# Designing a minibinder against ClpS

The starting design is a helical minibinder of 65 residues, modelled against the ATP-dependent Clp protease adapter protein ClpS from Actinomycetota.

Target sequence: MFILFSNLNSESETEVENSPVLTEEGDPTASTDEDVPWIVLVWNDPINLMSYVTHVLQKLFGYSTEKATQLMLDVHNKGRAVVSNGSKEKAELDVFRLHEYGLWATMQKDS

Starting design: QSFEEIYEKLANKDEKAREKLYKEFAKQQGISLEEFYKKYSPERRERIIEGKLRMFRFKLKKKNQ

In silico complex, binder last:
Amino acid sequence: MFILFSNLNSESETEVENSPVLTEEGDPTASTDEDVPWIVLVWNDPINLMSYVTHVLQKLFGYSTEKATQLMLDVHNKGRAVVSNGSKEKAELDVFRLHEYGLWATMQKDS
Amino acid sequence: QSFEEIYEKLANKDEKAREKLYKEFAKQQGISLEEFYKKYSPERRERIIEGKLRMFRFKLKKKNQ
């Protein structure tokens, strides 16, 4: 469903059954002609509990215990790990969700 | 300072404790605190705090069990 600009003006006091968000941006998918993917990094935080990091990676990304544990060990031992990649929009969502679970996360173009 | 104290301050909306977290998060991104406030709306900042509280609650439950 693409943005339906102006739907807010149709307005009864009940919320009209329109798209949940009034934005144009839902249309662009991840891919561009340049094929420059974004990566999402989780950074070590000394107060994090290792099992919590593993738990969050499984919850958000559906990783097996083995994969999530390896990524957690990379965060702990190497200071950071790449936990996902994709379009800019996907990476932005992944960073947002990681913040919601208290993990320090950033994103950057994969060079 | 104990993680129980940090949890209590964050849960009670202590602005100094919140600002300290924002400074650390801004540092990880390589931006100033001022840039952090411009980049993150009040609503998103609340989500960041709730995320950290979620982690602290997980940690406290493990310690108490």

The binder rests mainly on its fourth helix. At one end of this contact, its Arg44 and Arg47 lie against target Phe96, and Arg47 forms a salt bridge with target Glu100. In the middle, binder Gly51 and Lys52 hydrogen-bond to the backbone of target Gly102. Farther along, binder Met55 and Phe58 meet target Tyr52. From helix 2, binder Leu21 and Phe25 reach target Trp104.

All structures and outcomes here are computational predictions, and none has been confirmed by experiment. Each trial mutates the current lead, the best binder so far, and is compared with it.

## Helix 4 and the target's Gly102 loop

What happens when Lys62Leu replaces a lysine near the binder's C terminus that only grazes target Ser51?

Predicted binding is essentially unchanged, and the mutation is not kept. The leucine just brushes target Leu49 and Ser51, probably too lightly for its hydrophobic surface to matter.

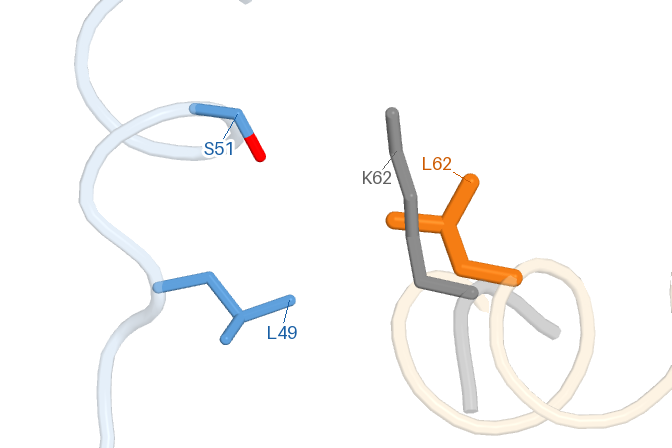
Lys62Leu near target Leu49 and Ser51, with the old side chain in gray, the new one in orange and target residues in blue. These views use one predicted model apiece and draw its polar contacts as dashes; the discussion ignores those that don't recur across predictions.

How does Gly51Asp fare, at a glycine whose backbone hydrogen-bonds to that of target Gly102?

Predicted affinity is lower, so the glycine stays. The variant has no reliable docked position. Glycine lets two backbones approach closely, and an aspartate probably crowds that approach while bringing a charge that is costly to bury.

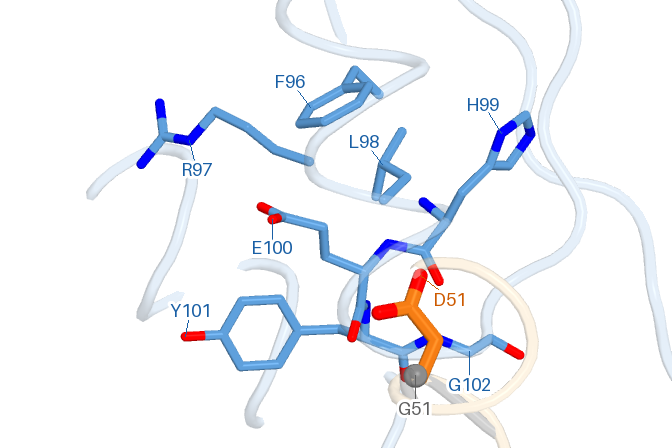
Gly51Asp laid onto the earlier design's pose, beside the target stretch from Phe96 to Gly102.

Next door, binder Lys52 forms a salt bridge with target Asp45, hydrogen-bonds to the Gly102 backbone and lies against Gly102 and Trp104. What does Lys52Tyr do?

It underperforms in silico and is dropped. No convincing complex emerges. A neutral, rigid ring cannot form the salt bridge, and it is unlikely to reach the backbone as the flexible lysine does.

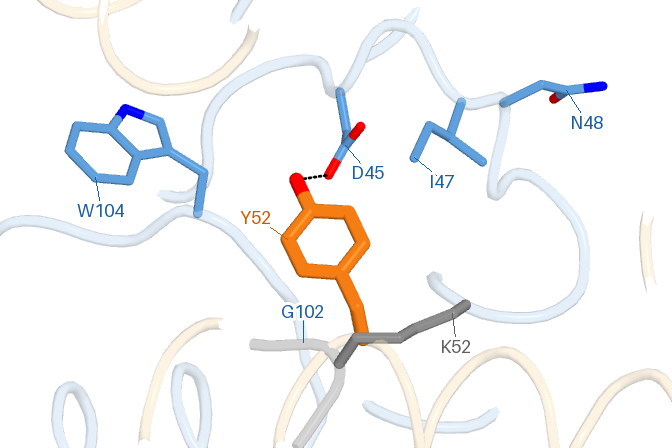
Lys52Tyr among target Asp45, Ile47, Asn48, Gly102 and Trp104.

What of Gly51Val, which puts an uncharged side chain at the backbone contact with target Gly102?

Predicted binding is reduced, and the current lead stands. The binder's placement is again uncertain. Since valine has no charge, bulk looks like the problem it shares with aspartate.

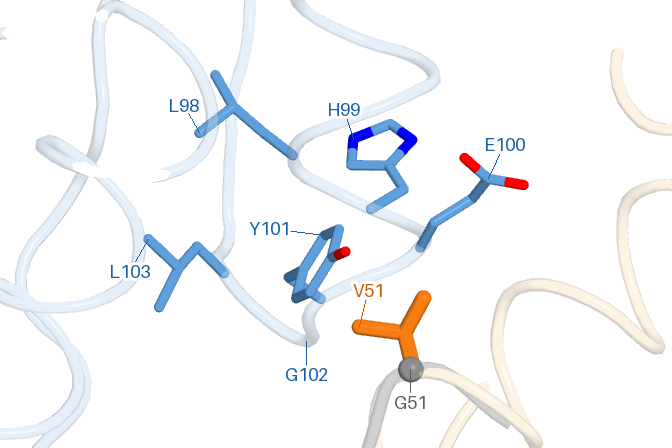
Gly51Val laid onto the earlier design's pose, near target residues Leu98 to Leu103.

Binder Ile48 rests on target His99, one helical turn from Gly51 and its bond to target Gly102. How do Ile48His and Gly51Tyr perform together?

The pair brings a predicted loss, and neither is retained. The variant finds no dependable pose. A tyrosine at such a close approach could explain this, although the histidine's share cannot be separated.

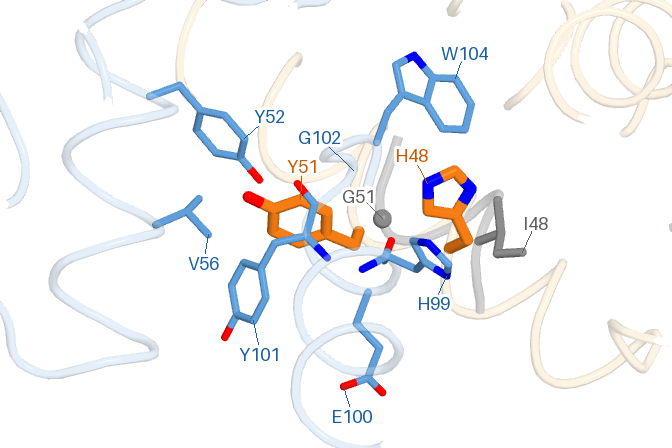
Gly51Tyr and Ile48His laid onto the earlier design's pose, with target Tyr52, His99, Tyr101, Gly102 and Trp104.

Gly51Ala adds only a methyl group beside target Gly102, while Lys59Arg preserves a positive charge that skims target Ile47 and Leu49. What follows?

Predicted affinity falls, and both are discarded. Once more the docking is unresolved. The arginine may contribute, but every replacement of Gly51 has ended this way, suggesting that even a methyl is too much.

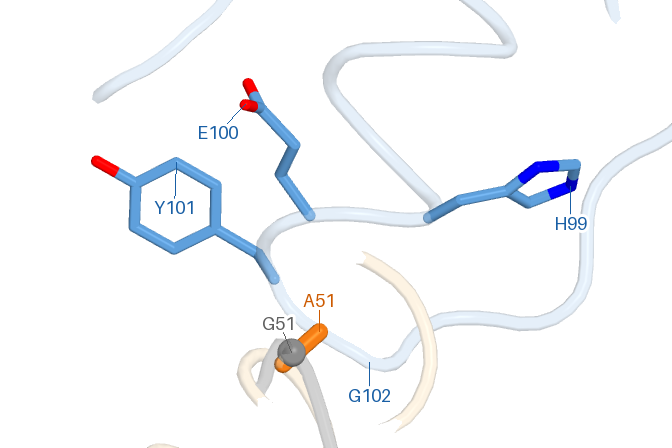
Gly51Ala laid onto the earlier design's pose, facing target His99, Glu100, Tyr101 and Gly102.

## Positions off the contact surface

Binder Glu50, on helix 4, makes no lasting contact with the target. What comes of Glu50Thr?

Predicted binding is improved, and this variant becomes the current lead. The threonine makes no steady contact either, but binder Phe25 now reaches target Ala105, and binder Gln28 meets target Trp43. The effect seems indirect, perhaps a small adjustment in how the helices sit, and the contacts do not reveal its cause.

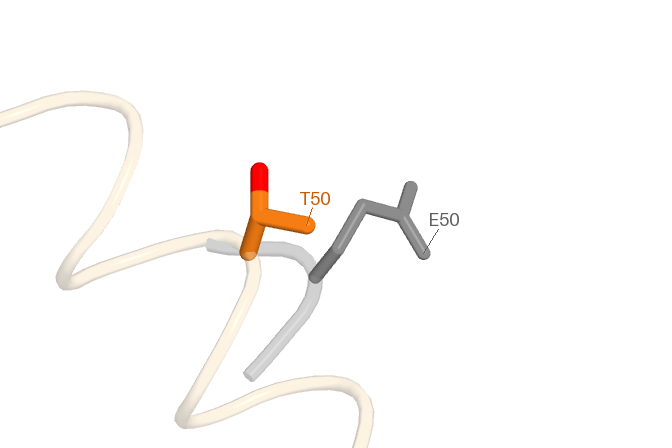
Glu50Thr, with no target residue close enough to be drawn.

Neither the new Thr50 nor Asp14, in a binder loop, consistently touches the target. How does the design respond to Asp14Gln with Thr50Lys?

The predicted loss is large, so Asp14 and Thr50 remain. The variant cannot be placed with confidence, and no lost side-chain contact accounts for that. Both mutations make the binder more positive, which might disturb its own fold, but neither is tested alone.

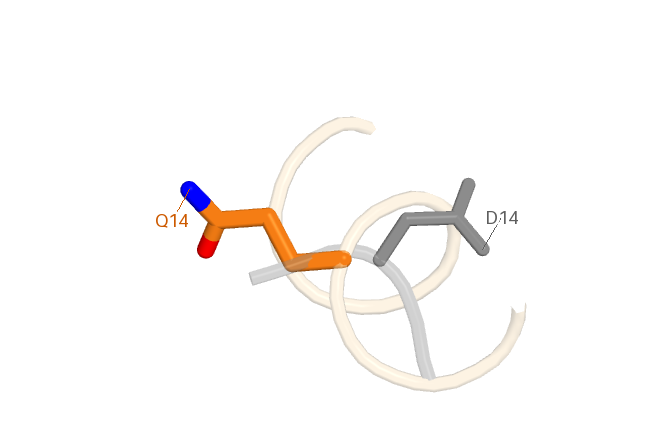
Asp14Gln laid onto the earlier design's pose, with no target residue near enough to show.

## The patches around target Tyr52 and Trp104

Binder Phe58 lies against target Tyr52, and Lys62 hardly reaches target Ser51. What is the effect of Phe58Leu with Lys62Phe?

The variant underperforms in silico and is set aside. Leu58 still meets Tyr52, Phe62 picks up target His55, and binder Gln28 gains a hydrogen bond to the backbone of target Asn44. However, binder Arg54 loses its bond to the backbone of target Glu100, and binder Phe25 leaves target Ala105. Those losses, or the smaller side chain at 58, may outweigh the additions.

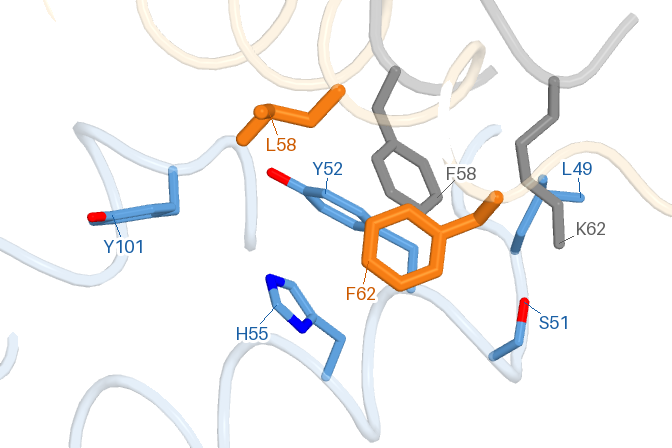
Phe58Leu and Lys62Phe beside target Leu49, Ser51, Tyr52, His55 and Tyr101.

Binder Phe25 touches target His99, Trp104, Ala105 and Thr106, while Phe58 sits on target Tyr52. Where do Phe25Tyr and Phe58Trp take the design?

Predicted affinity is higher, and both enter the current lead. Tyr25 keeps Trp104 but trades its other partners for target Asp45, to which it hydrogen-bonds. Trp58 spreads over target Ser51, Tyr52 and His55.

Elsewhere, binder Glu24 meets target Pro46, binder Gln28 bonds to the target Asn44 backbone, and binder Phe36 reaches Trp104 as binder Lys52 leaves it. The added hydroxyl and the broader ring are both plausible contributors, so the credit belongs to the pair.

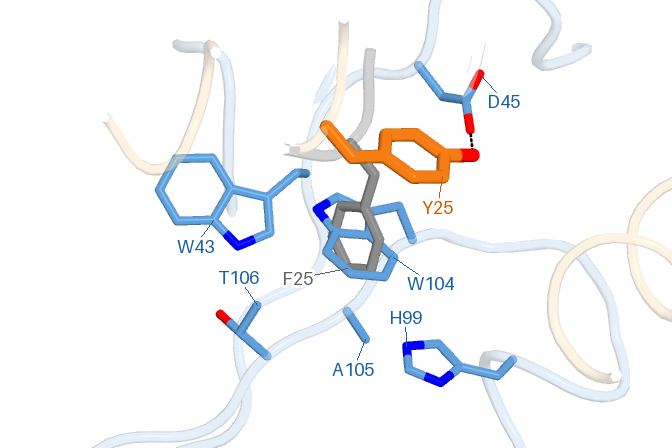
Phe25Tyr with target Trp43, Asp45, His99, Trp104, Ala105 and Thr106.

## Polar contacts and the packing around them

Binder Leu21 now only skirts target Asp45 and Ile47. Binder Arg54 hydrogen-bonds to the backbone of target Glu100 and lies along Tyr101. What results from Leu21Asp with Arg54Leu?

Predicted binding is sharply reduced, and the pair is abandoned. No trustworthy arrangement of the complex remains. A leucine side chain cannot donate the arginine's hydrogen bond, and Asp21 would put a negative charge near target Asp45. Either could be responsible.

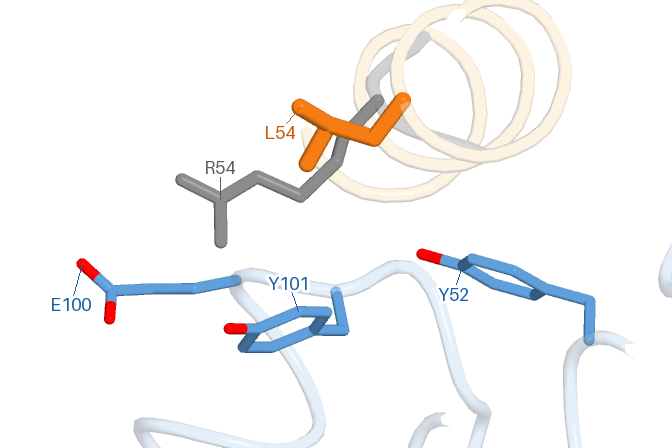
Arg54Leu beside target Tyr52, Glu100 and Tyr101.

Binder Gln28 touches target Trp43 and bonds to the Asn44 backbone, and binder Lys59 rests on target Leu49. How do Gln28Tyr and Lys59Leu compare?

Predicted affinity drops, leaving the current lead in place. Tyr28 lies across target Asn44, Asp45 and Pro46 without the hydrogen bond or the Trp43 contact. Leu59 keeps Leu49, while binder Arg47 loses touch with target His99. The bulky tyrosine may fit this polar loop poorly, though the leucine could also play a part.

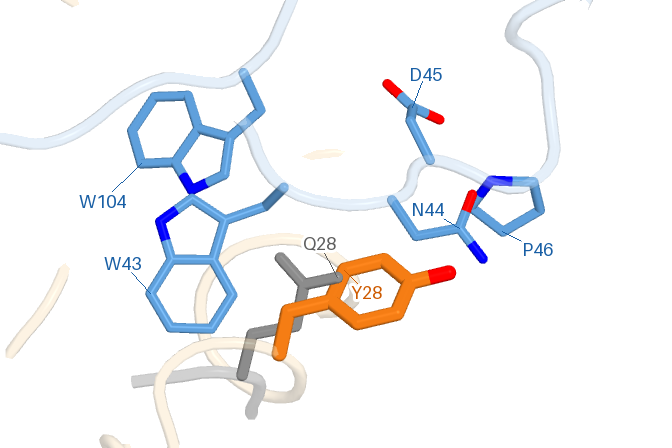
Gln28Tyr near target Trp43, Asn44, Asp45, Pro46 and Trp104.

Binder Met55 nestles among target Asn48, Leu49 and Tyr52, next to Trp58 on target Ser51, Tyr52 and His55. What if Met55Asn and Trp58Gln make both positions polar?

The result is a large predicted loss, and neither is adopted. Asn55 hydrogen-bonds to Asn48 and touches target Ile47 and Tyr52, but Gln58 retains only Tyr52. The whole binder shifts, with its Tyr25 and Gln28 moving from target Asp45 and Trp43 to His99 and Trp104. The new hydrogen bond apparently cannot make up for the lost nonpolar surface.

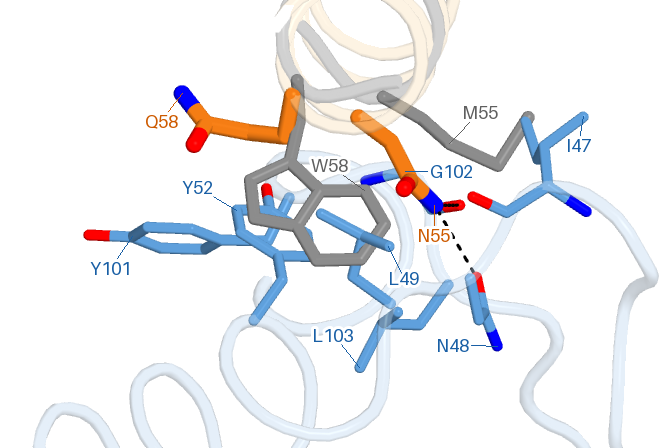
Met55Asn and Trp58Gln, with the old binder laid onto the new pose, near target Ile47, Asn48, Leu49, Tyr52 and Tyr101.

Binder Gln29 contacts target Thr106, and binder Arg47 lies over target Phe96, His99 and Glu100. What do Gln29Arg and Arg47Asp produce?

This variant underperforms badly in silico and is not carried forward. Arg29 moves to target Trp104, binder Gln28 loses target Trp43, and Asp47 sits close to the negative Glu100. Repulsion in place of arginine's packing and complementary charge is the likeliest reason, although the trial does not isolate it.

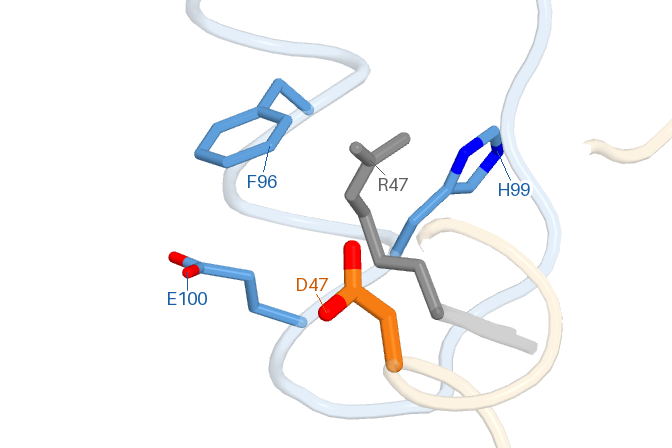
Arg47Asp facing target Phe96, His99 and Glu100.

Binder Gln28 still holds target Trp43 and the Asn44 backbone, while binder Ile48 touches target His99 and Trp104. What happens with Gln28Thr and Ile48Met?

There is a predicted gain, and the current lead takes on both. Thr28 gives up the old partners to rest against Trp104 and hydrogen-bond to it, while binder Gln29 takes over at Trp43. Met48 has the same partners as the isoleucine. A short hydroxyl-bearing side chain and a more flexible hydrophobic one may together fit better around the tryptophan.

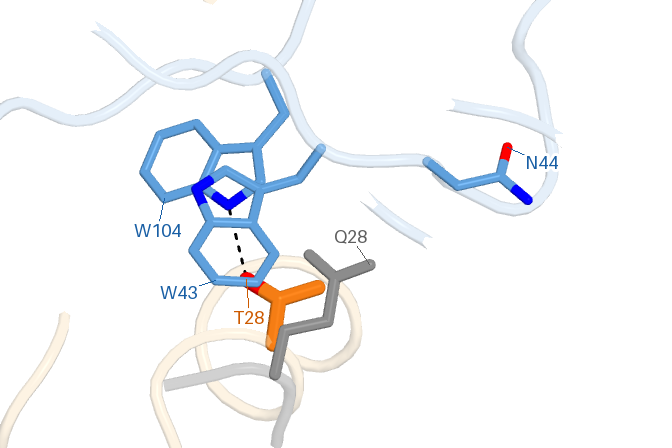
Gln28Thr with target Trp43, Asn44 and Trp104.

Binder Met55 is now surrounded by target Ile47, Asn48, Leu49 and Tyr52. How does Met55Glu fare?

Predicted affinity is far lower, so the methionine stays. The variant has no well-defined binding position. Glutamate is similar in length, but its charge would enter a largely nonpolar patch with no positive partner. Together with the earlier asparagine variant, this suggests that the position needs a hydrophobic side chain.

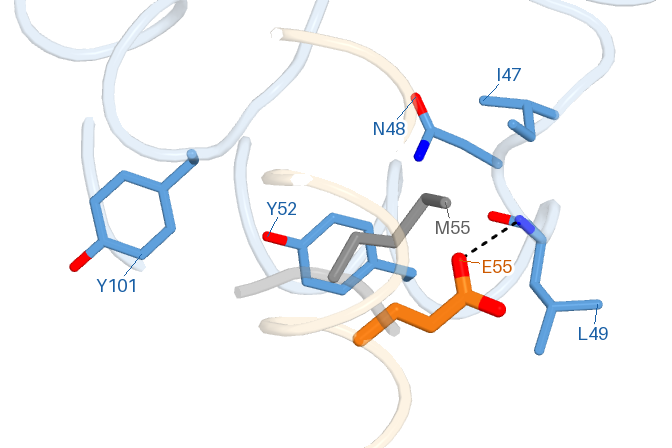
Met55Glu among target Ile47, Asn48, Leu49, Tyr52 and Tyr101.

## What ClpS wants from a binder

The best design overall carries Phe25Tyr, Gln28Thr, Ile48Met, Glu50Thr and Phe58Trp. It far outperforms the starting design in silico, and its interface is predicted with confidence.

Final design: QSFEEIYEKLANKDEKAREKLYKEYAKTQGISLEEFYKKYSPERRERMITGKLRMFRWKLKKKNQ

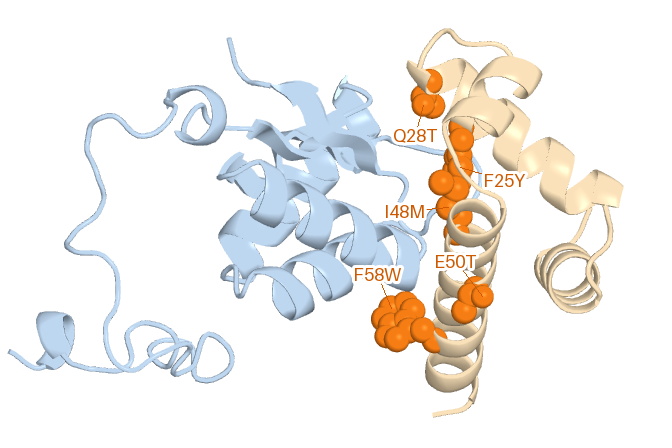
The whole final complex, with the target in pale blue, the binder in pale orange and the side chains that differ from the start as orange spheres.

The predictions favor a helix running close to target Gly102, with glycine at binder position 51. Around it they favor long, positive side chains: Lys52 for target Asp45 and the Gly102 backbone, and Arg47 and Arg54 for target Phe96, Glu100 and Tyr101. The evidence for both arginines comes from paired mutations.

On one side, the target's Ile47, Leu49 and Tyr52 patch appears to want hydrophobic cover from binder Met55, with a broad aromatic such as Trp58 extending to target His55. On the other, target Trp104 is best served in these models by binder Tyr25, Thr28 and Met48, with the two hydroxyl-bearing residues offering polar contacts as well as packing.

The predictions argue against any side chain at binder position 51, a bulky ring at 52, polar replacements at 55 and 58, and negative charge near target Glu100 or Asp45. Leucine at the peripheral position 62 offers no computed benefit. Even positions off the interface deserve care, since the threonine at 50 improves predicted binding without steadily touching the target.